# A phenylalanine and a strand edge: binding an ACT domain

A phenylalanine on one of its helices was the most distinctive residue of the site on this target, an ACT domain-containing protein from Bacteroidota. The binder set against it was a 64-residue miniprotein. All structures and outcomes described here were computed with a model and remain unverified predictions, however plausible.

Target sequence: MRNDFIIEVLADNNFSVLNRMINVLNRRRVRIKKLVAHENEENFRKGGATMLLHTTPEMIEKVKQQLEKLIEVESANYYKADTVQRDALFSIDTLNDKHLSKSY

Starting binder sequence: HIRVIIIKAKVSSLDDLLRLLKELDKLEKKLIKAGIKYRFRFVVYVDDDGNIDIEIEFEFELEN

Computed backbone of the complex, before any changes:
């Protein structure tokens, strides 16, 4: 039986780590509904990723174990998603600045 | 002075997302080598058809 789970990953915040995490999910064919990568609000050297996954309880446990094997991952913890938790968690990373378009 | 850049993209597969992440990893390495301080937020949304919406916010510290 498949459910929505939120998994919160404490890890280095860089694209290499994101790539490895998504590869874990892709190899296990876990459906990603949303992913937000963000900095830890108290420790800017550390970051995190929060993912909404649609999978089984057995598979989410395997995902947790696989993610925690990555050297850059400190911890991964999951729980079943409800509407309030889903909205609250993802809204903290809302990108509201739509004015910018320039870089060097 | 801080500059913020928002990049939005759409891809149709996880393989395309992973290729994008590899290119972003290369960019990140170049920024580190150049001594450019930056932060980012990365948002991915996948719909029921497997279409993937990507939004990346870069925040750069530039002298001004």
């Amino acid at each position: 039986m498949r459910n929505d789970f939120i998994i919160e990953v404490l890890a280095d915040n860089n694209f290499s780590v994101l790539n490895r995490m998504i590869n874990v999910l892709n190899r296990r064919r876990v459906r990603i509904k949303k992913l937000v990568a963000h900095e830890n609000e108290e420790n800017f050297r550390k970051g995190g990723a929060t993912m909404l996954l649609h999978t089984t309880p057995e598979m989410i446990e395997k995902v947790k174990q696989q993610l925690e094997k990555l050297i850059e991952v400190e911890s991964a913890n999951y729980y079943k998603a409800d509407t309030v938790q889903r909205d609250a968690l993802f809204s903290i990373d809302t990108l509201n600045d739509k004015h910018l378009s320039k870089s060097y | 002075h801080i500059r913020v850049i928002i990049i939005k993209a759409k891809v149709s597969s996880l393989d395309d997302l992973l290729r994008l992440l590899k290119e972003l990893d290369k960019l990140e390495k170049k920024l580190i080598k150049a001594g450019i301080k930056y932060r980012f937020r990365f948002v991915v949304y996948v719909d029921d058809d497997g279409n993937i919406d990507i939004e990346i916010e870069f925040e750069f510290e530039l002298e001004n």

The phenylalanine, target F15, was surrounded by binder L21, L24, E28, F40, F42 and F58. The binder's first helix lay along the target helix running from F15 to N26, while its second strand paired with the target strand through backbone hydrogen bonds to K33, L35 and A37. Each mutant was made from the working design, the best one up to that point, and compared with it.

## The rim and the helix face

The first mutant combined D48→Q, E55→L and E57→D, and predicted binding was essentially unchanged. Binder D48 had formed a salt bridge with target R31, which the neutral glutamine only grazed. On the binder's third strand, E55 and E57 had rested against target L95, and neither replacement kept a steady contact. These peripheral interactions seemed dispensable, and the starting sequence remained the working design.

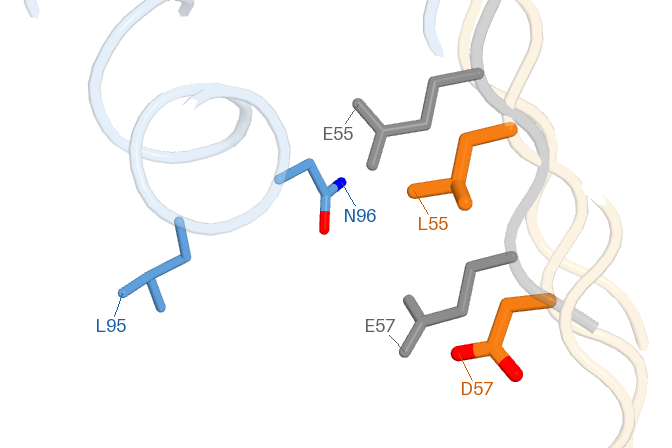
E55→L and E57→D near target L95 and N96, with old side chains in gray, new ones in orange and target residues in blue. The close-ups each come from a single predicted structure, whose polar contacts are dashed; the description keeps to bonds found in a majority of the models.

Together, L14→A, L24→N and D25→Y were predicted to impair binding severely. These three residues of the binder helix had lain against target N26, F15 and S16, respectively, but the mutant could not be placed on the target with confidence. Shrinking one leucine, making another polar and adding a bulky ring may each have disturbed the helix face. Their effects could not be separated, and none was kept.

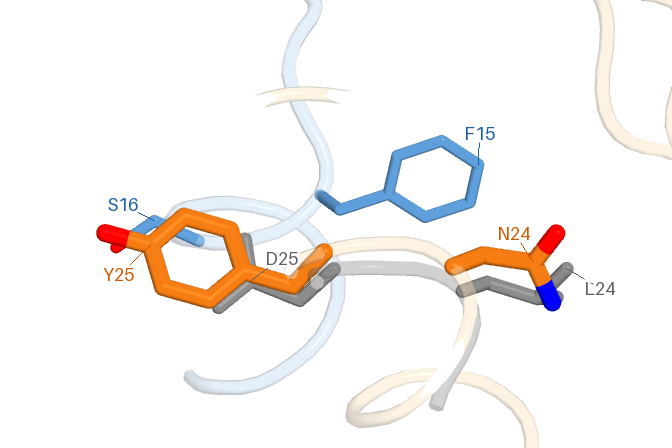
D25→Y and L24→N beside target F15 and S16.

## The paired strands and their surroundings

V44→A left predicted binding about where it was. The backbone hydrogen bond from this strand position to target L35 survived, as suits a bond that needs no side chain. The binder did shift, and its F42 lost contact with target F15, without evident cost. Valine stayed.

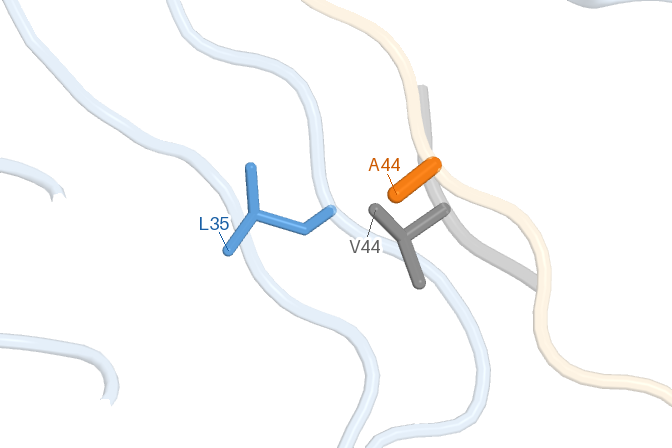
V44→A beside target L35.

Y45→N was predicted to improve binding. The tyrosine, on the binder's second strand, had only brushed target K33 and K34, whereas the asparagine formed a hydrogen bond with target D93. A small amide plausibly suited these charged surroundings better than a large ring with little to lean on. This mutant became the working design.

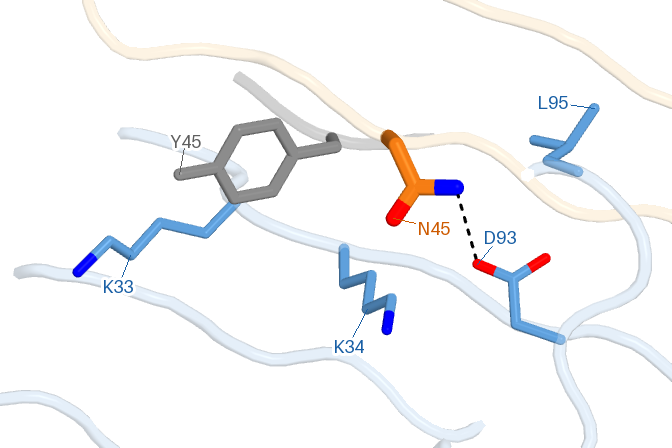
Y45→N among target K33, K34, D93 and L95.

With I5→V and R19→E, predicted binding hardly moved. Neither position, one on the binder's first strand and the other on its helix, touched the target steadily before or after. Both mutations were set aside.

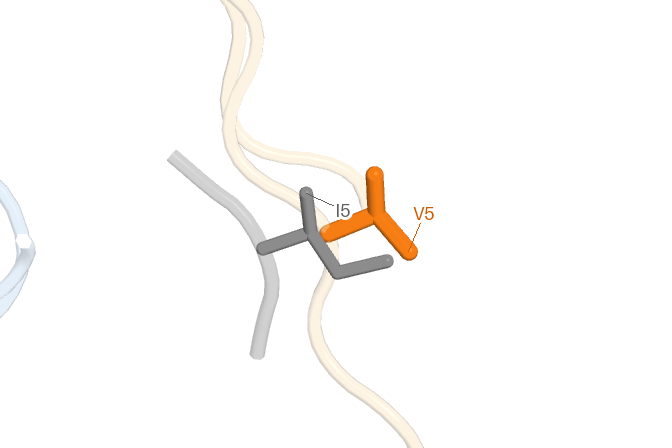
I5→V, with no target residue close enough to be drawn.

L24→M also made no clear difference to predicted binding. Methionine, flexible and similarly hydrophobic, took over the leucine's contact with target F15. Binder F42 gained a contact with target A37, and binder I56 one with F15, but the additions brought no advantage and leucine was retained.

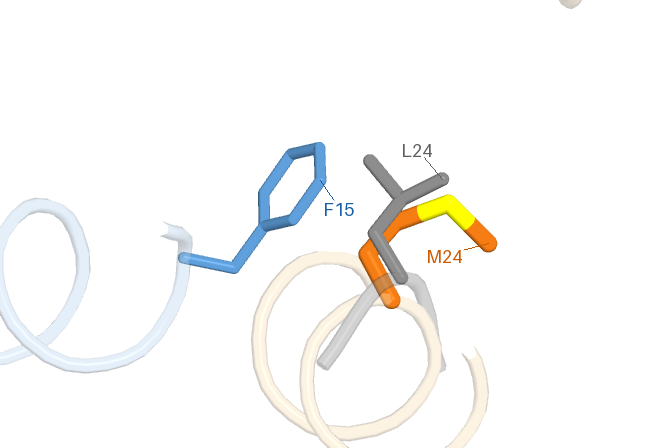
L24→M against target F15.

The combination of R41→Q, V44→Q and I54→V was predicted to weaken binding greatly. Binder position 41 touched the target only lightly with either residue, position 54 had no steady contact, and Q44 kept the backbone bond to target L35. The losses lay elsewhere: binder L18, F40 and V46 no longer packed against target I22, L18 and I32, respectively. A longer, polar side chain at 44 may have unsettled this hydrophobic seam, although it was never tested alone. The mutant was dropped.

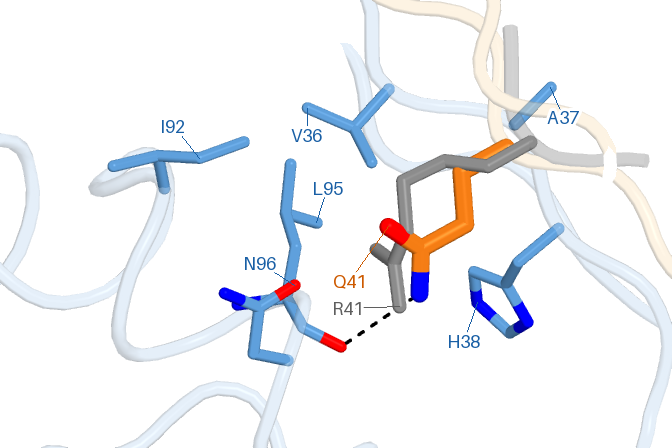
R41→Q near target V36, A37, H38, I92 and N96.

R3→K had no appreciable effect on predicted binding. It preserved the positive charge at a position on the binder's first strand where neither residue engaged the target, and it was not adopted.

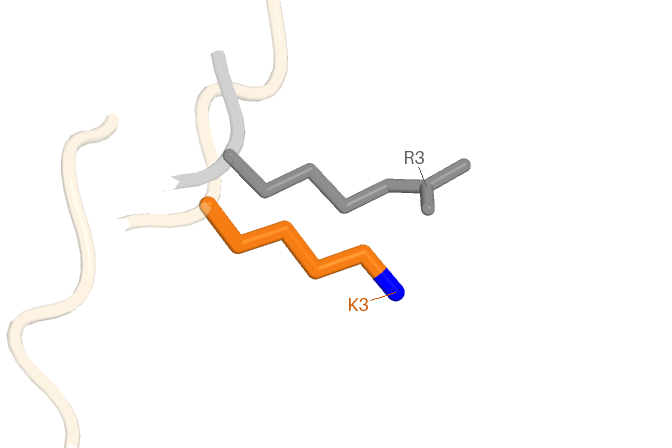
R3→K, with no target residue in drawing range.

When L24→M was paired with R41→S, predicted binding was again unchanged. M24 lay against target F15, and the extra contacts of binder F42 and I56 reappeared. R41 had merely skimmed target V36, A37, H38 and I92, and serine skimmed A37 and T94, suggesting that the long, charged side chain had contributed little. The working design still differed from the start only by Y45→N.

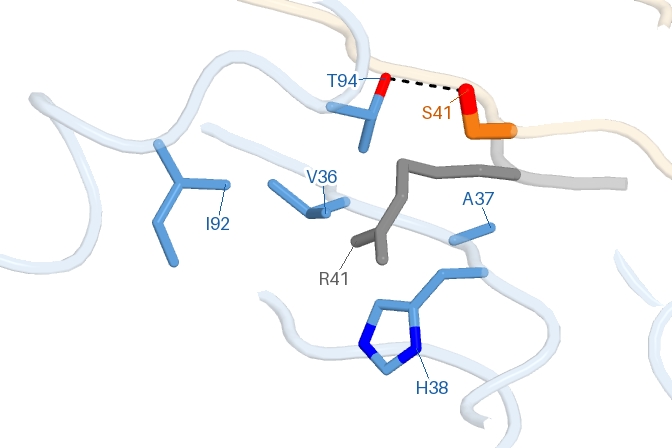
R41→S near target V36, A37, H38, I92 and T94.

R19→E, now on its own, was neutral for predicted binding. This helix position made no steady target contact with either charge, which probably explained its tolerance of the reversal. Arginine remained.

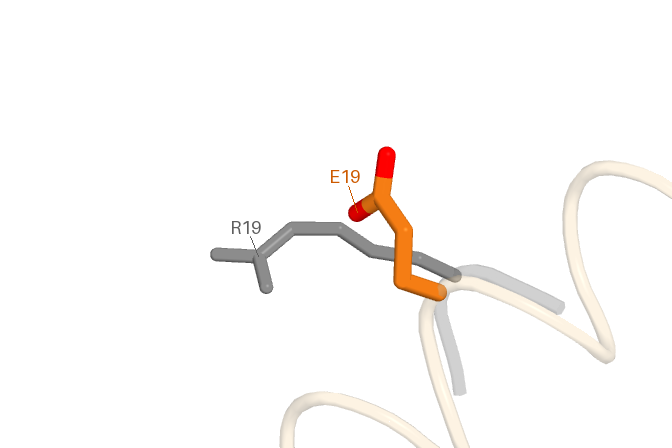
R19→E, with no target residue near enough to show.

The mutant carrying V43→W and V46→D was, by the model, about as likely to bind as the working design. Tryptophan kept the contact with target V36 and exchanged L95 for I92. Aspartate gave up valine's packing against target I32 but preserved the backbone bond to K33, and added a salt bridge and a backbone hydrogen bond to R31. Meanwhile, binder D48 lost its own salt bridge to R31, and binder N45 gained a hydrogen bond to target K34. Gains and losses apparently balanced, and neither mutation was carried forward.

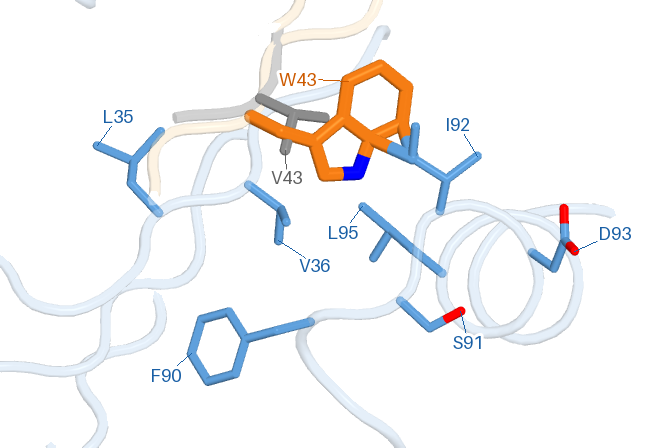
V43→W amid target residues including V36, I92 and L95.

V46→I with E55→L likewise left predicted binding level. Isoleucine maintained the packing against target I32 and the backbone bond to K33, while leucine rested on target L95 as glutamate had. Binder E28 and Y38 gained a salt bridge and a hydrogen bond, respectively, with target R45, to no evident benefit. The working design stood.

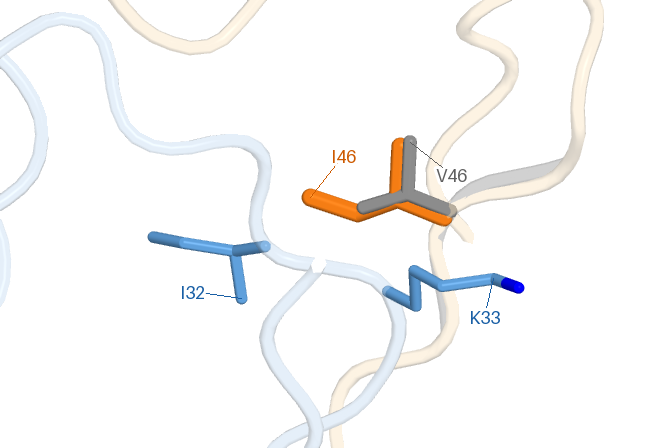
V46→I beside target I32 and K33.

## Where the strand met the phenylalanine

F40→L, R41→L and N45→I were together predicted to impair binding. The ring of binder F40 had spanned target N13, N14, F15 and L18; leucine packed only against F15, though it gained a backbone hydrogen bond to N13. Position 41 remained a glancing contact, and I45 lay against target K34 without the hydrogen bond to D93. Either the reduced aromatic coverage or the missing polar bond could have been responsible, and the mutant was discarded.

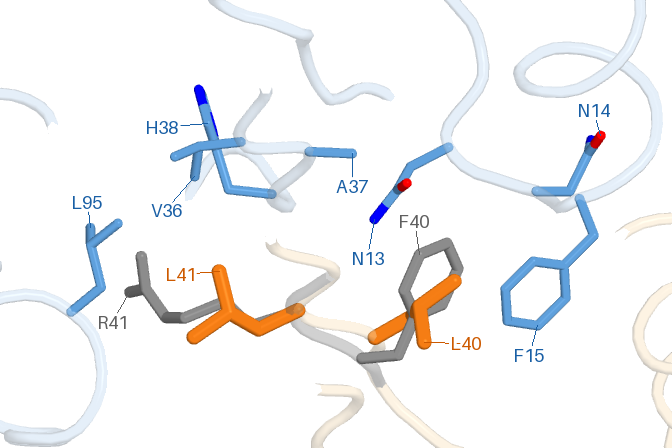
F40→L and R41→L near target N13, N14, F15, A37 and H38.

R3→K combined with F42→M was predicted to strengthen binding. Position 3 still made no steady contact, and R3→K alone had been neutral in the same background, which pointed to F42→M. Yet methionine kept only the backbone bond to target A37, giving up phenylalanine's packing against target F15, L18 and L35. The contacts did not explain the gain; perhaps a flexible chain fitted between the target's helix and strand more easily than a rigid ring. Both mutations entered the working design.

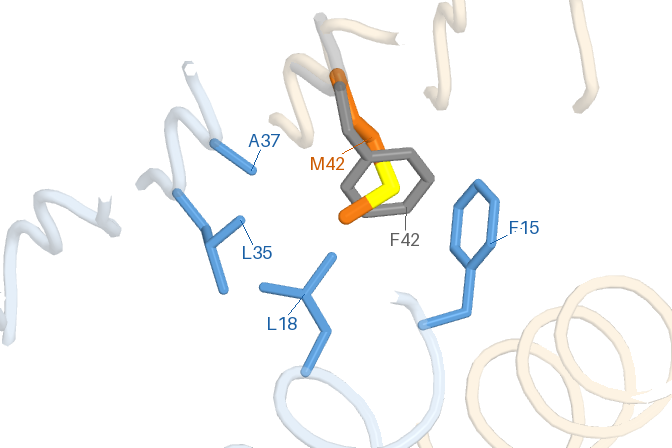
F42→M among target F15, L18, L35 and A37.

With M42→W and N45→W, predicted binding was sharply reduced. W42 added packing against target L18, L35 and A37, and W45 reached target F90 as well as K34, which N45 had by then been resting on. Binder R39 also gained target F44. Along the helix, however, binder L14, L18 and L21 lost contacts with target I32, N19 and L18, respectively. One or both bulky rings may have wedged the helices apart, and neither was kept.

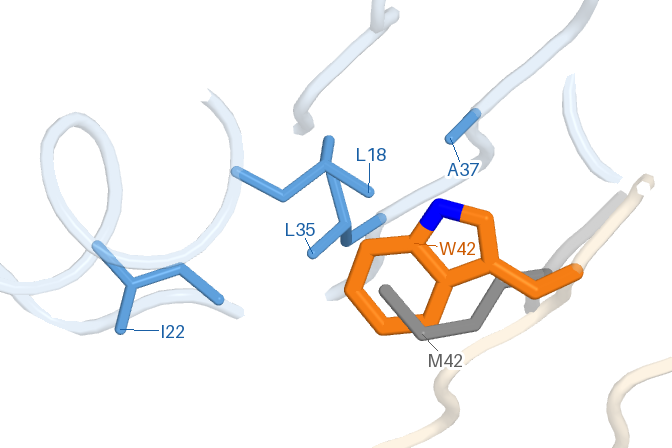
M42→W among target L18, I22, L35 and A37.

## Helix against helix

Predicted binding was improved by L14→I, L24→M and R41→S. Isoleucine kept the contact with target N26 but lost I32, M24 stayed against target F15, and serine traded packing on target H38 for light touches on A37 and T94. Binder M42 now reached target L18, while binder V43 left target V36. L24→M and R41→S had been neutral as a pair, but that was before F42→M, so the gain could have come from L14→I or from the new combination. All three joined the working design.

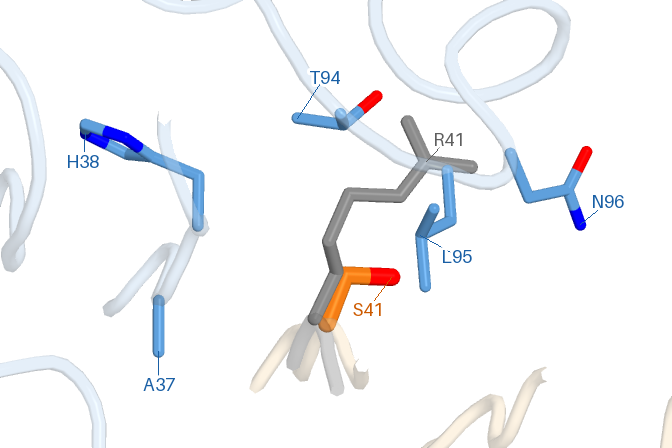
R41→S near target A37, H38, T94, L95 and N96.

L18→H, L21→I and S41→L made the binder less likely to bind, by the model. Binder L18 had packed against target N19, I22 and N23; histidine kept the latter two and hydrogen-bonded to N19. I21 lost target F15 and picked up I22, while L41 reached target H38, H99 and L100. Hydrogen bonds from binder D15 to target N26 and from the binder F40 backbone to target N13 also disappeared. New contacts at the rim seemingly failed to offset a poorer fit between the helices, and the working design was retained.

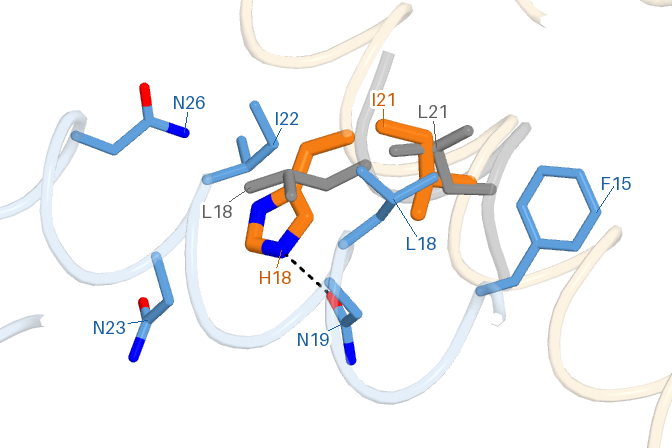
L18→H and L21→I facing target F15, L18, N19, I22 and N23.

L18→K, L21→Y and R39→V were predicted to weaken binding drastically. Lysine replaced the packing of binder L18 with a hydrogen bond to target N23. Tyrosine, like isoleucine before it, reached target I22 instead of F15. Valine touched target E39 and F44 but could not reproduce arginine's salt bridges to E39 and E41. Binder E28 also lost its packing on target F15, and binder D15 its bond to target N26. Lost hydrophobic fit and lost charge pairing could both have contributed, and the mutant was not adopted.

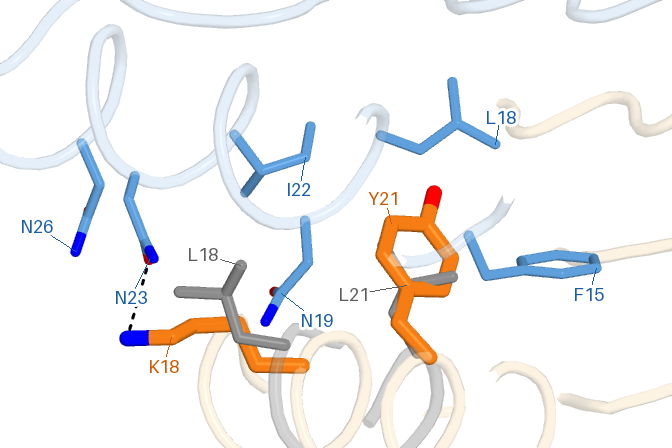
L21→Y and L18→K facing target F15, L18, N19, I22 and N23.

## What the site asked of a binder

The best design carried R3→K, L14→I, L24→M, R41→S, F42→M and Y45→N. It was predicted to bind far better than the starting design, with a confidently modelled interface.

Final binder sequence: HIKVIIIKAKVSSIDDLLRLLKEMDKLEKKLIKAGIKYRFSMVVNVDDDGNIDIEIEFEFELEN

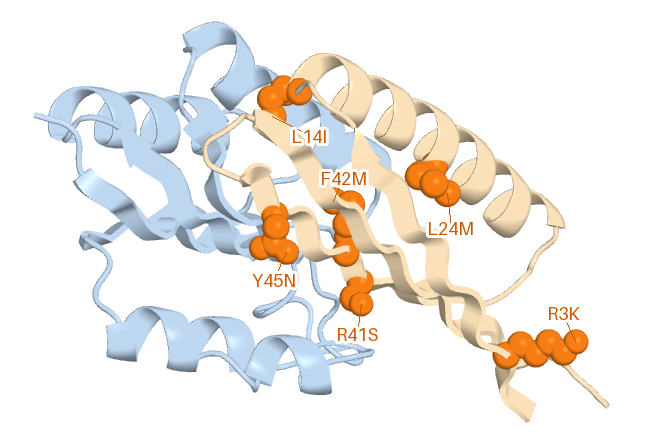
The whole final complex, with the target in pale blue, the binder in pale orange and side chains that differ from the start as orange spheres.

The predictions favored a hydrophobic enclosure for target F15, built from binder L21, methionine or leucine at 24, F40, I56 and F58, with E28 hydrogen-bonding to the F15 backbone. Along the target helix they favored leucines at binder 17, 18 and 21, isoleucine or leucine at 14, and D15 bonded to target N26. Support for several of these came only from contacts or combined mutations.

On the strand, the model favored backbone pairing from binder 42, 44 and 46 to target A37, L35 and K33. The preferred side chains were methionine at 42, a small nonpolar residue at 44, asparagine at 45, and arginine at 39 facing target E39 and E41. Binder positions 3, 5, 19, 43, 46, 48, 55 and 57 tolerated the substitutions tried, and serine sufficed at 41.

The changes to avoid, by these predictions, were polar replacements for the helix leucines, loss of the ring at 40, glutamine at 44 and paired tryptophans at 42 and 45, although each was seen only alongside other mutations. Added contacts alone were a poor guide, and the model favored side chains that let the helix and the strand sit against the target together.